Client: My target is a GNAT family acetyltransferase from Glaesserella parasuis: MADEQKPIFVYEDENGTVQGYAFCIYQIMQGIPALFDRKVLYIDDLCVDASQRGKKIGEKLYQYMVDFAKANACDSVTLHVWNDNQGAFRFYERLGLEPLKTLMEQKL

My starting nanobody is: QLQLVESGGGLVQPGGSLRLSCEASGFTSSIKFRGWYRQAPGKQRELVAFIGREGMTVYADSVKGRFTISRDNAKNTVYLQMNSLRPEDTAIYYCAAIAREDDGIENYWGKGTPVTVSS

In silico complex, binder last:
């Protein structure tokens, strides 16, 4: 039985060659009170083959995930981007994502 | 280099069952998915099923409820249990592995094992 709480998406060319993929997790983001809880599709891992630049595979895969999330009554789509990955940050910004929160760290 | 070897194909009557096996050798450290594709004569190769990290699976709509993918990590082997077989399942079945290599995605294919479903 497939785990429908952790959907997987793949992008293939016409020959079945995988050129991009995503691993996702449904999450409930808690509200106050719980009546305001939100269902979220969290993108845990998204990879696009670098050799396929210019084909907008990442954009197409993301749009499909957004449509999937809407069809499954999600309120939003979320992900994490490391601070030193400005390319990914700008990519997601172009797609309409906005910063939600910041994890602050003091190394000891 | 990763190598994939399929086995278990054959001739079966409609409604029958087969279990395909795919053994991997020549390990690569970044395998993300393993699974199966199939290609009928004159048709494009199509995804049948993948199994990924944590046992996550994907099935083609045409095989959902009839086919089950599983794996045995100790044997580096992935299985496809095919039940309630139909003539339209007739195809060459290819084992596949998808790996992340540096900043790219590598696709590995076996040589294929034929499956024929006929009355």
């Amino acid at each position: 039985m497939a785990d429908e709480q952790k959907p997987i998406f793949v992008y293939e060319d016409e020959n079945g060659t995988v050129q991009g993929y995503a691993f996702c997790i449904y999450q409930i983001m808690q509200g106050i009170p719980a009546l305001f809880d939100r269902k979220v599709l969290y993108i845990d891992d998204l990879c696009v083959d670098a050799s396929q630049r210019g084909k907008k595979i990442g954009e197409k895969l993301y749009q499909y995930m957004v449509d999937f999330a809407k069809a499954n009554a999600c309120d939003s789509v979320t992900l994490h981007v490391w601070n030193d990955n400005q390319g990914a940050f700008r990519f997601y910004e172009r797609l309409g994502l906005e910063p939600l929160k910041t994890l602050m760290e003091q190394k000891l | 280099q990763l190598q994939l070897v399929e086995s278990g194909g054959g001739l079966v009557q409609p409604g029958g069952s087969l279990r395909l096996s795919c053994e991997a050798s020549g390990f690569t450290s970044s395998i993300k998915f393993r699974g199966w594709y199939r290609q009928a004569p004159g048709k494009q190769r199509e995804l049948v099923a993948f199994i990924g990290r944590e046992g996550m699976t994907v099935y083609a709509d045409s095989v959902k409820g009839r086919f089950t993918i599983s794996r045995d990590n100790a044997k580096n082997t992935v299985y496809l249990q095919m039940n309630s077989l139909r003539p339209e399942d007739t195809a060459i079945y290819y084992c596949a592995a998808i790996a992340r290599e540096d900043d790219g995605i590598e696709n590995y294919w076996g040589k294929g094992t034929p499956v024929t479903v006929s009355s």

How does it sit?

Consultant: Numbering each chain sequentially, the binder's Phe33, Phe50, Met56 and Val58 cover a hydrophobic patch formed by target Ile8, Val10, Val18, Tyr21 and Phe23. CDR3 lies along target residues 17–21 and 45–50. All structures and outcomes here are computed predictions that no measurement has checked.

Client: In the first round, may I ask whether F50M is bad news for binding? Phe50, in CDR2, rests on target Val10 and Val18.

Consultant: Neither good nor bad, as predicted. Methionine only grazes both valines, so close packing there seems dispensable in this setting. The starting design remains our template.

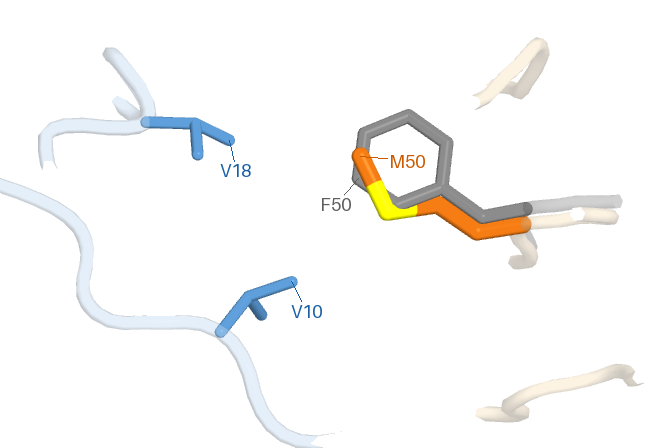
F50M beside target Val10 and Val18, with the old side chain gray, the new one orange and target residues blue. The close-ups each come from a single predicted structure, whose polar contacts are dashed; a bond that most other predictions lack is treated as absent in the text.

Client: Is K32V+D103M an improvement or a regression? CDR1's Lys32 touches target Tyr21, and CDR3's Asp103 shares a backbone hydrogen bond with target Ala50.

Consultant: Neither; it is predicted to perform on par, so the template stays. Val32 meets target Tyr21 and Phe23, and Met103 keeps the bond, which needs no particular side chain.

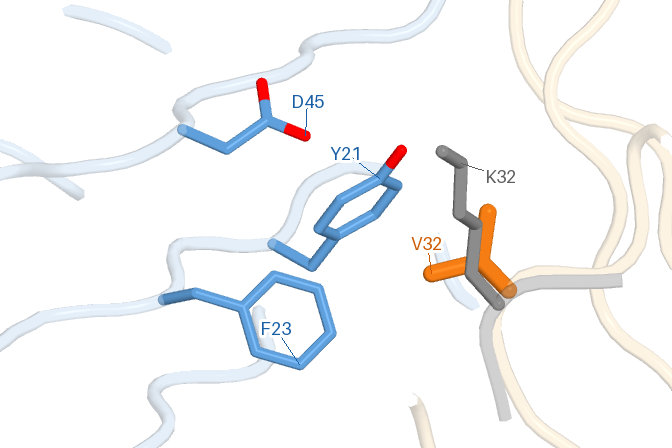
K32V with target Tyr21, Phe23 and Asp45.

Client: Verdict on K32R+N107R? Lys32 touches target Tyr21, while CDR3's Asn107 lies against target Thr17 and Val18, hydrogen-bonding to the latter's backbone.

Consultant: Highly detrimental in the model, with no reliable placement of the binder. Arginine may be too long to replace asparagine's backbone bond, but either substitution could be responsible.

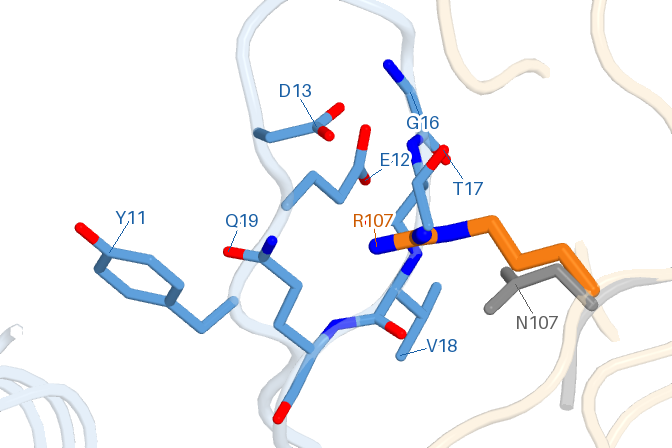
N107R overlaid on the template's pose, near target Thr17, Val18 and Gln19.

Client: Sort G104N+I105E: stronger binder, weaker binder or no change. In CDR3, Gly104 brushes target Asp49 and Ala50. Ile105 nestles among target Gln19, Gly20, Tyr21, Cys47, Val48 and Asp49, its backbone hydrogen-bonded to Asp49.

Consultant: A much weaker predicted binder, without a dependable pose. Burying a negative charge beside target Asp49 is probably costly, though losing glycine's flexibility may also matter.

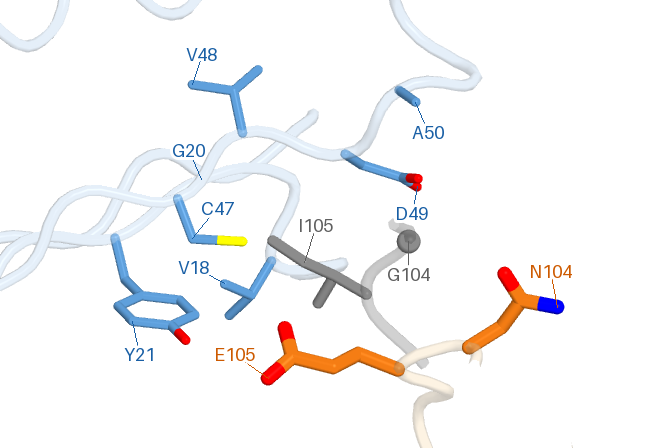
G104N+I105E overlaid on the template's pose, near target Tyr21, Cys47 and Asp49.

Client: Is K32L+R100I bad news? Lys32 contacts target Tyr21, and CDR3's Arg100 forms a salt bridge with target Asp45 and leans on Cys47.

Consultant: Yes, the prediction is very bad news, and the binding arrangement becomes uncertain. Position 32 accepted hydrophobic valine, so I suspect the loss of Arg100, or of both positive charges together.

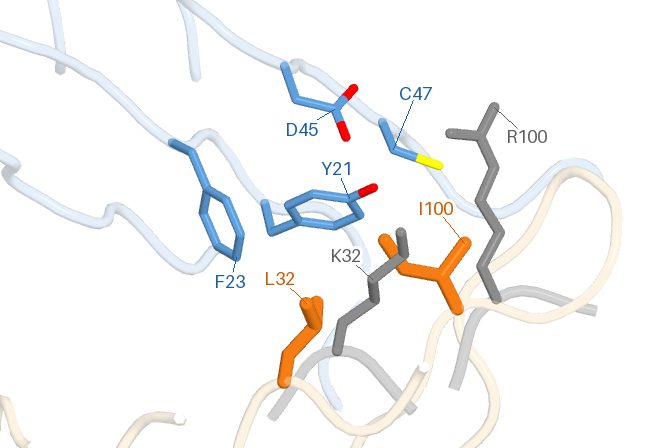
K32L+R100I with target Tyr21, Phe23, Asp45 and Cys47.

Client: Is T57V an improvement or a regression? CDR2's Thr57 skims target Met1, Ala2 and Ile8.

Consultant: Neither; modelled binding is about level, and the template is unchanged. Val57 settles against target Ala2 while binder Val58 loses target Ile8, perhaps an even trade.

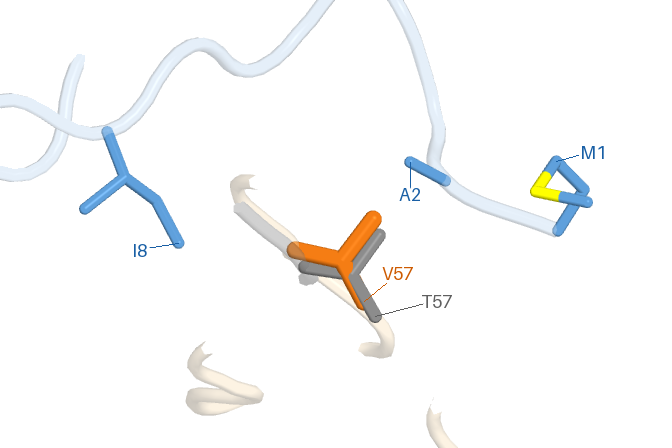
T57V with target Met1, Ala2 and Ile8.

Client: Verdict on D103L+I105K? Asp103 bonds to target Ala50's backbone, and Ile105 fills the site around target Tyr21 and Cys47.

Consultant: Predicted to be severely detrimental. No trustworthy pose emerges, but lysine plausibly suits that snug site no better than glutamate does.

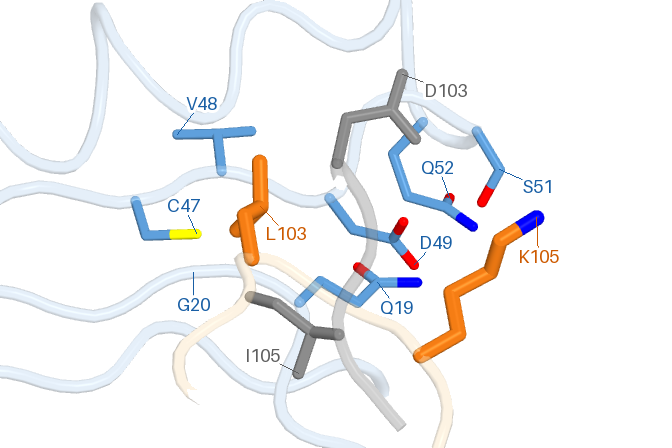
D103L+I105K overlaid on the template's pose, near target Cys47, Val48 and Asp49.

Client: D103Y+I105R replaces the same residues, with the same starting contacts. Stronger, weaker or no change?

Consultant: Far weaker by prediction, again with no settled pose. Every variant charged at binder position 105 fares badly, suggesting a need for a hydrophobic side chain, although each carries a second substitution.

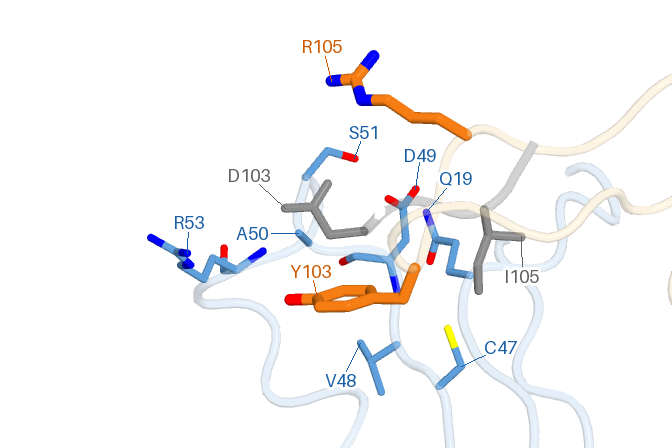
D103Y+I105R overlaid on the template's pose, near target Gln19, Cys47, Asp49 and Ala50.

Client: Might G55L+M56N be bad news? In CDR2, Gly55 has no stable target contact, and Met56 lies on target Lys6, Ile8 and Phe23.

Consultant: No, it's good news for predicted binding, and this becomes the template. Asn56 still touches target Lys6 and Ile8 and adds a hydrogen bond to Lys6's backbone, while Leu55 makes no lasting contact. Binder Arg53 loses target Phe23 and its salt bridge to Asp44. The new bond may outweigh those losses, but the two substitutions' effects cannot be separated.

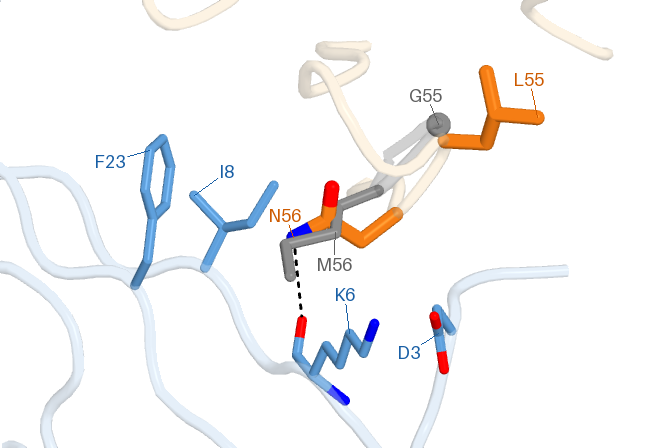
G55L+M56N with target Asp3, Lys6, Ile8 and Phe23.

Client: Is D103G+G104D an improvement or a regression on that template? Asp103 touches and bonds to target Ala50, and Gly104 brushes target Asp49 and Ala50.

Consultant: Neither; it computes as comparable and is not kept. Gly103 retains the backbone bond. Asp104 sits near the like-charged target Asp49, apparently at little cost.

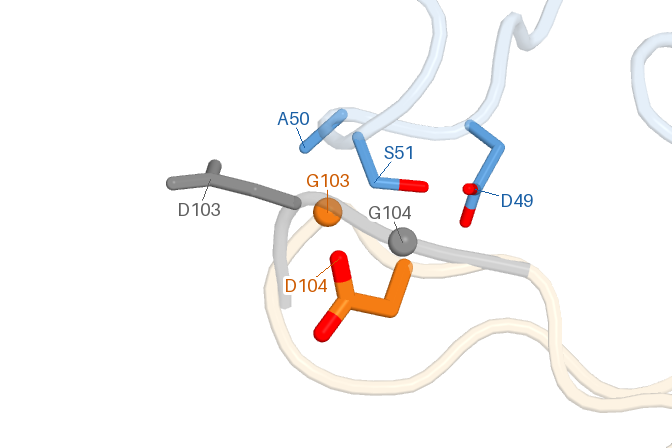
D103G+G104D with target Asp49, Ala50 and Ser51.

Client: Verdict on F33L? In this template, CDR1's Phe33 presses on target Val10, Tyr21 and Phe23.

Consultant: Strongly beneficial in the prediction, so it joins the template. Leu33 contacts target Ile8 and Phe23, and binder Lys32 gives up a salt bridge that it makes with target Asp45 in the preceding template. The smaller side chain may fit the patch more comfortably, though contacts alone don't explain so large a gain.

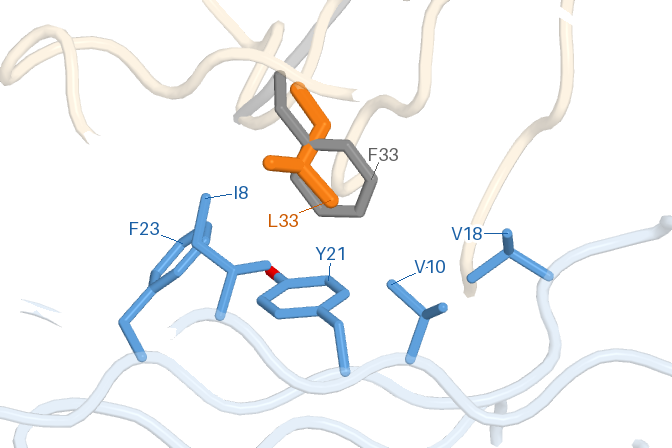
F33L with target Ile8, Val10, Tyr21 and Phe23.

Client: Which bin for V58P: stronger, weaker or no change? CDR2's Val58 rests on target Ile8.

Consultant: Much weaker, the model says. Proline still touches Ile8, so the cause may lie in the binder's backbone, which proline constrains and deprives of an amide hydrogen.

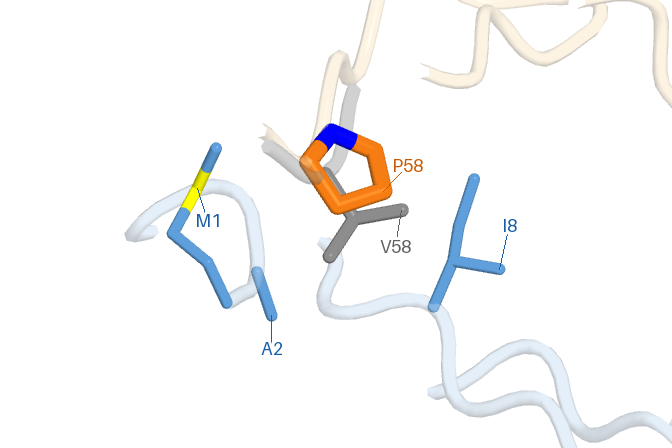
V58P with target Met1, Ala2 and Ile8.

Client: Is F50M+N107S bad news? Phe50 covers target Val10 and Val18, and Asn107 touches target Thr17 and Val18, bonding to Val18's backbone.

Consultant: Yes, very bad news for expected binding. Met50 loses steady contact, Ser107 only skims its neighbours without that bond, and framework Trp109 leaves target Gly16, although binder Gln44 gains a hydrogen bond to target Glu14's backbone. F50M alone was neutral on the starting template, which points toward N107S, or toward loosening two holds on Val18 at once.

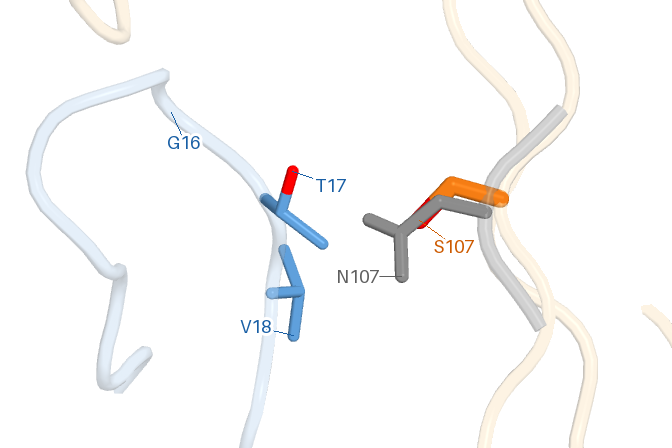
N107S with target Gly16, Thr17 and Val18.

Client: Is D103G alone an improvement or a regression? Asp103 has its backbone bond to target Ala50.

Consultant: Neither; it is modelled on par, and the template stands. Here Gly103 loses the bond and merely brushes target Asp49 and Ala50, suggesting that this contact contributes little.

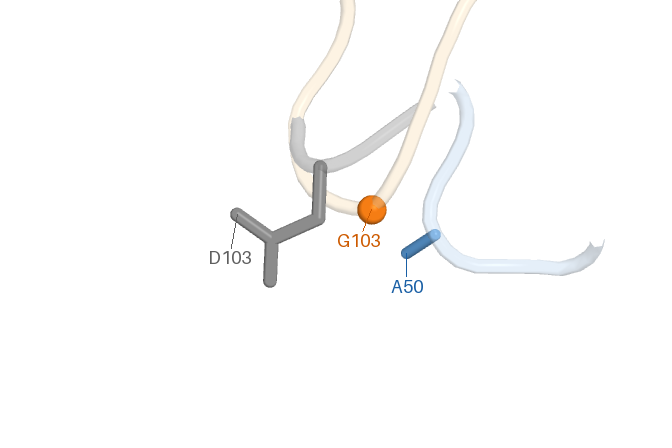
D103G with target Ala50.

Client: Verdict on V58L+D102G? Val58 touches target Ile8, while CDR3's Asp102 has no consistent partner on the target.

Consultant: Beneficial by prediction, and both enter the template. Leu58 reaches target Val10 as well as Ile8, and Gly102 remains unengaged. Fuller coverage of the hydrophobic patch is a plausible reason, but D102G could contribute.

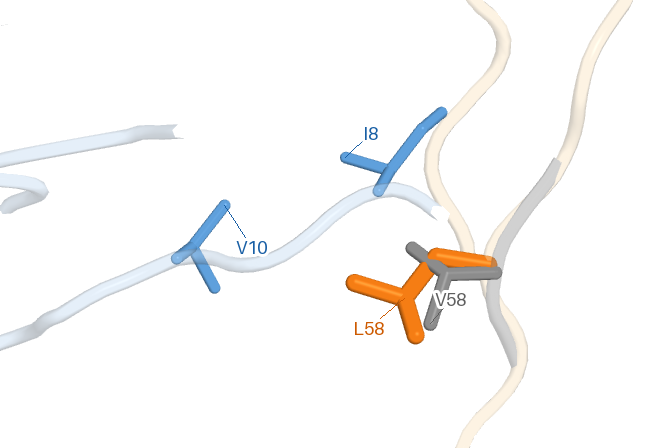
V58L with target Ile8 and Val10.

Client: Sort N56T: stronger, weaker or no change. Asn56 touches target Lys6 and Ile8 and bonds to Lys6's backbone.

Consultant: A weaker predicted binder, so Asn56 stays. Threonine keeps both contacts but loses the bond. Binder Arg53 regains target Phe23 and Asp44, and binder Ile105 picks up target Gln19, yet these apparently don't compensate, which suggests that the backbone bond matters.

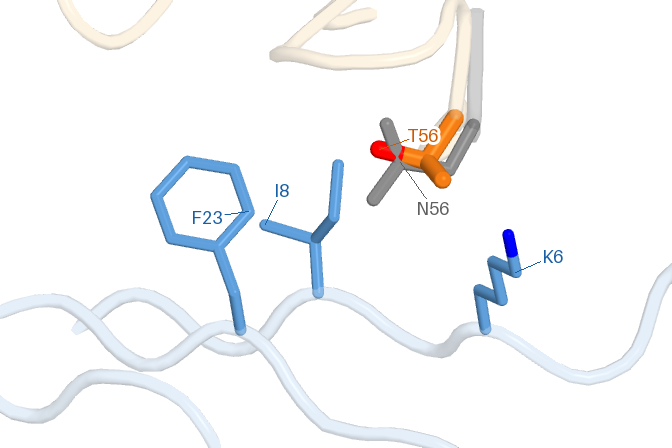
N56T with target Lys6, Ile8 and Phe23.

Client: Which design ranks best overall?

Consultant: The one carrying F33L+G55L+M56N+V58L+D102G, which has a confidently modelled interface and is predicted to bind far better than the start: QLQLVESGGGLVQPGGSLRLSCEASGFTSSIKLRGWYRQAPGKQRELVAFIGRELNTLYADSVKGRFTISRDNAKNTVYLQMNSLRPEDTAIYYCAAIAREGDGIENYWGKGTPVTVSS

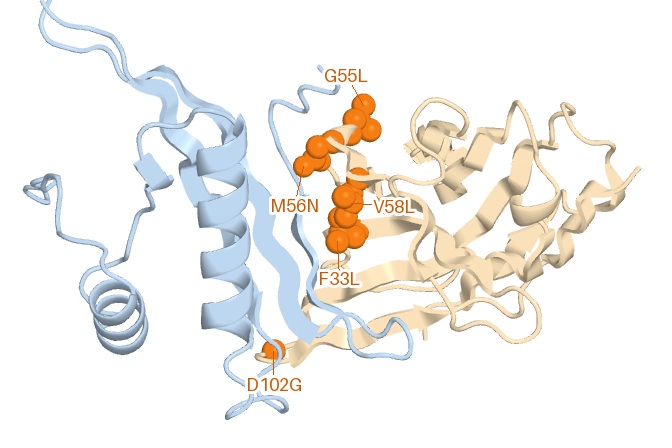
The whole final complex, with the target pale blue, the binder pale orange and side chains that differ from the start as orange spheres.

Client: What does this target want from a binder?

Consultant: The predictions favor hydrophobic coverage of target Ile8, Val10 and Phe23, with leucine at binder position 33 and probably 58. They favor asparagine at binder positions 56 and 107, hydrogen-bonding to the backbones of target Lys6 and Val18. They also favor keeping binder Ile105 and Arg100 against target Cys47, although the evidence for 100, 105 and 107 comes from paired substitutions.

Binder positions 57 and 103 look tolerant. The changes to avoid are a charge at 105, proline at 58, threonine at 56, arginine or serine at 107, and removing the positive charges at 32 and 100 together.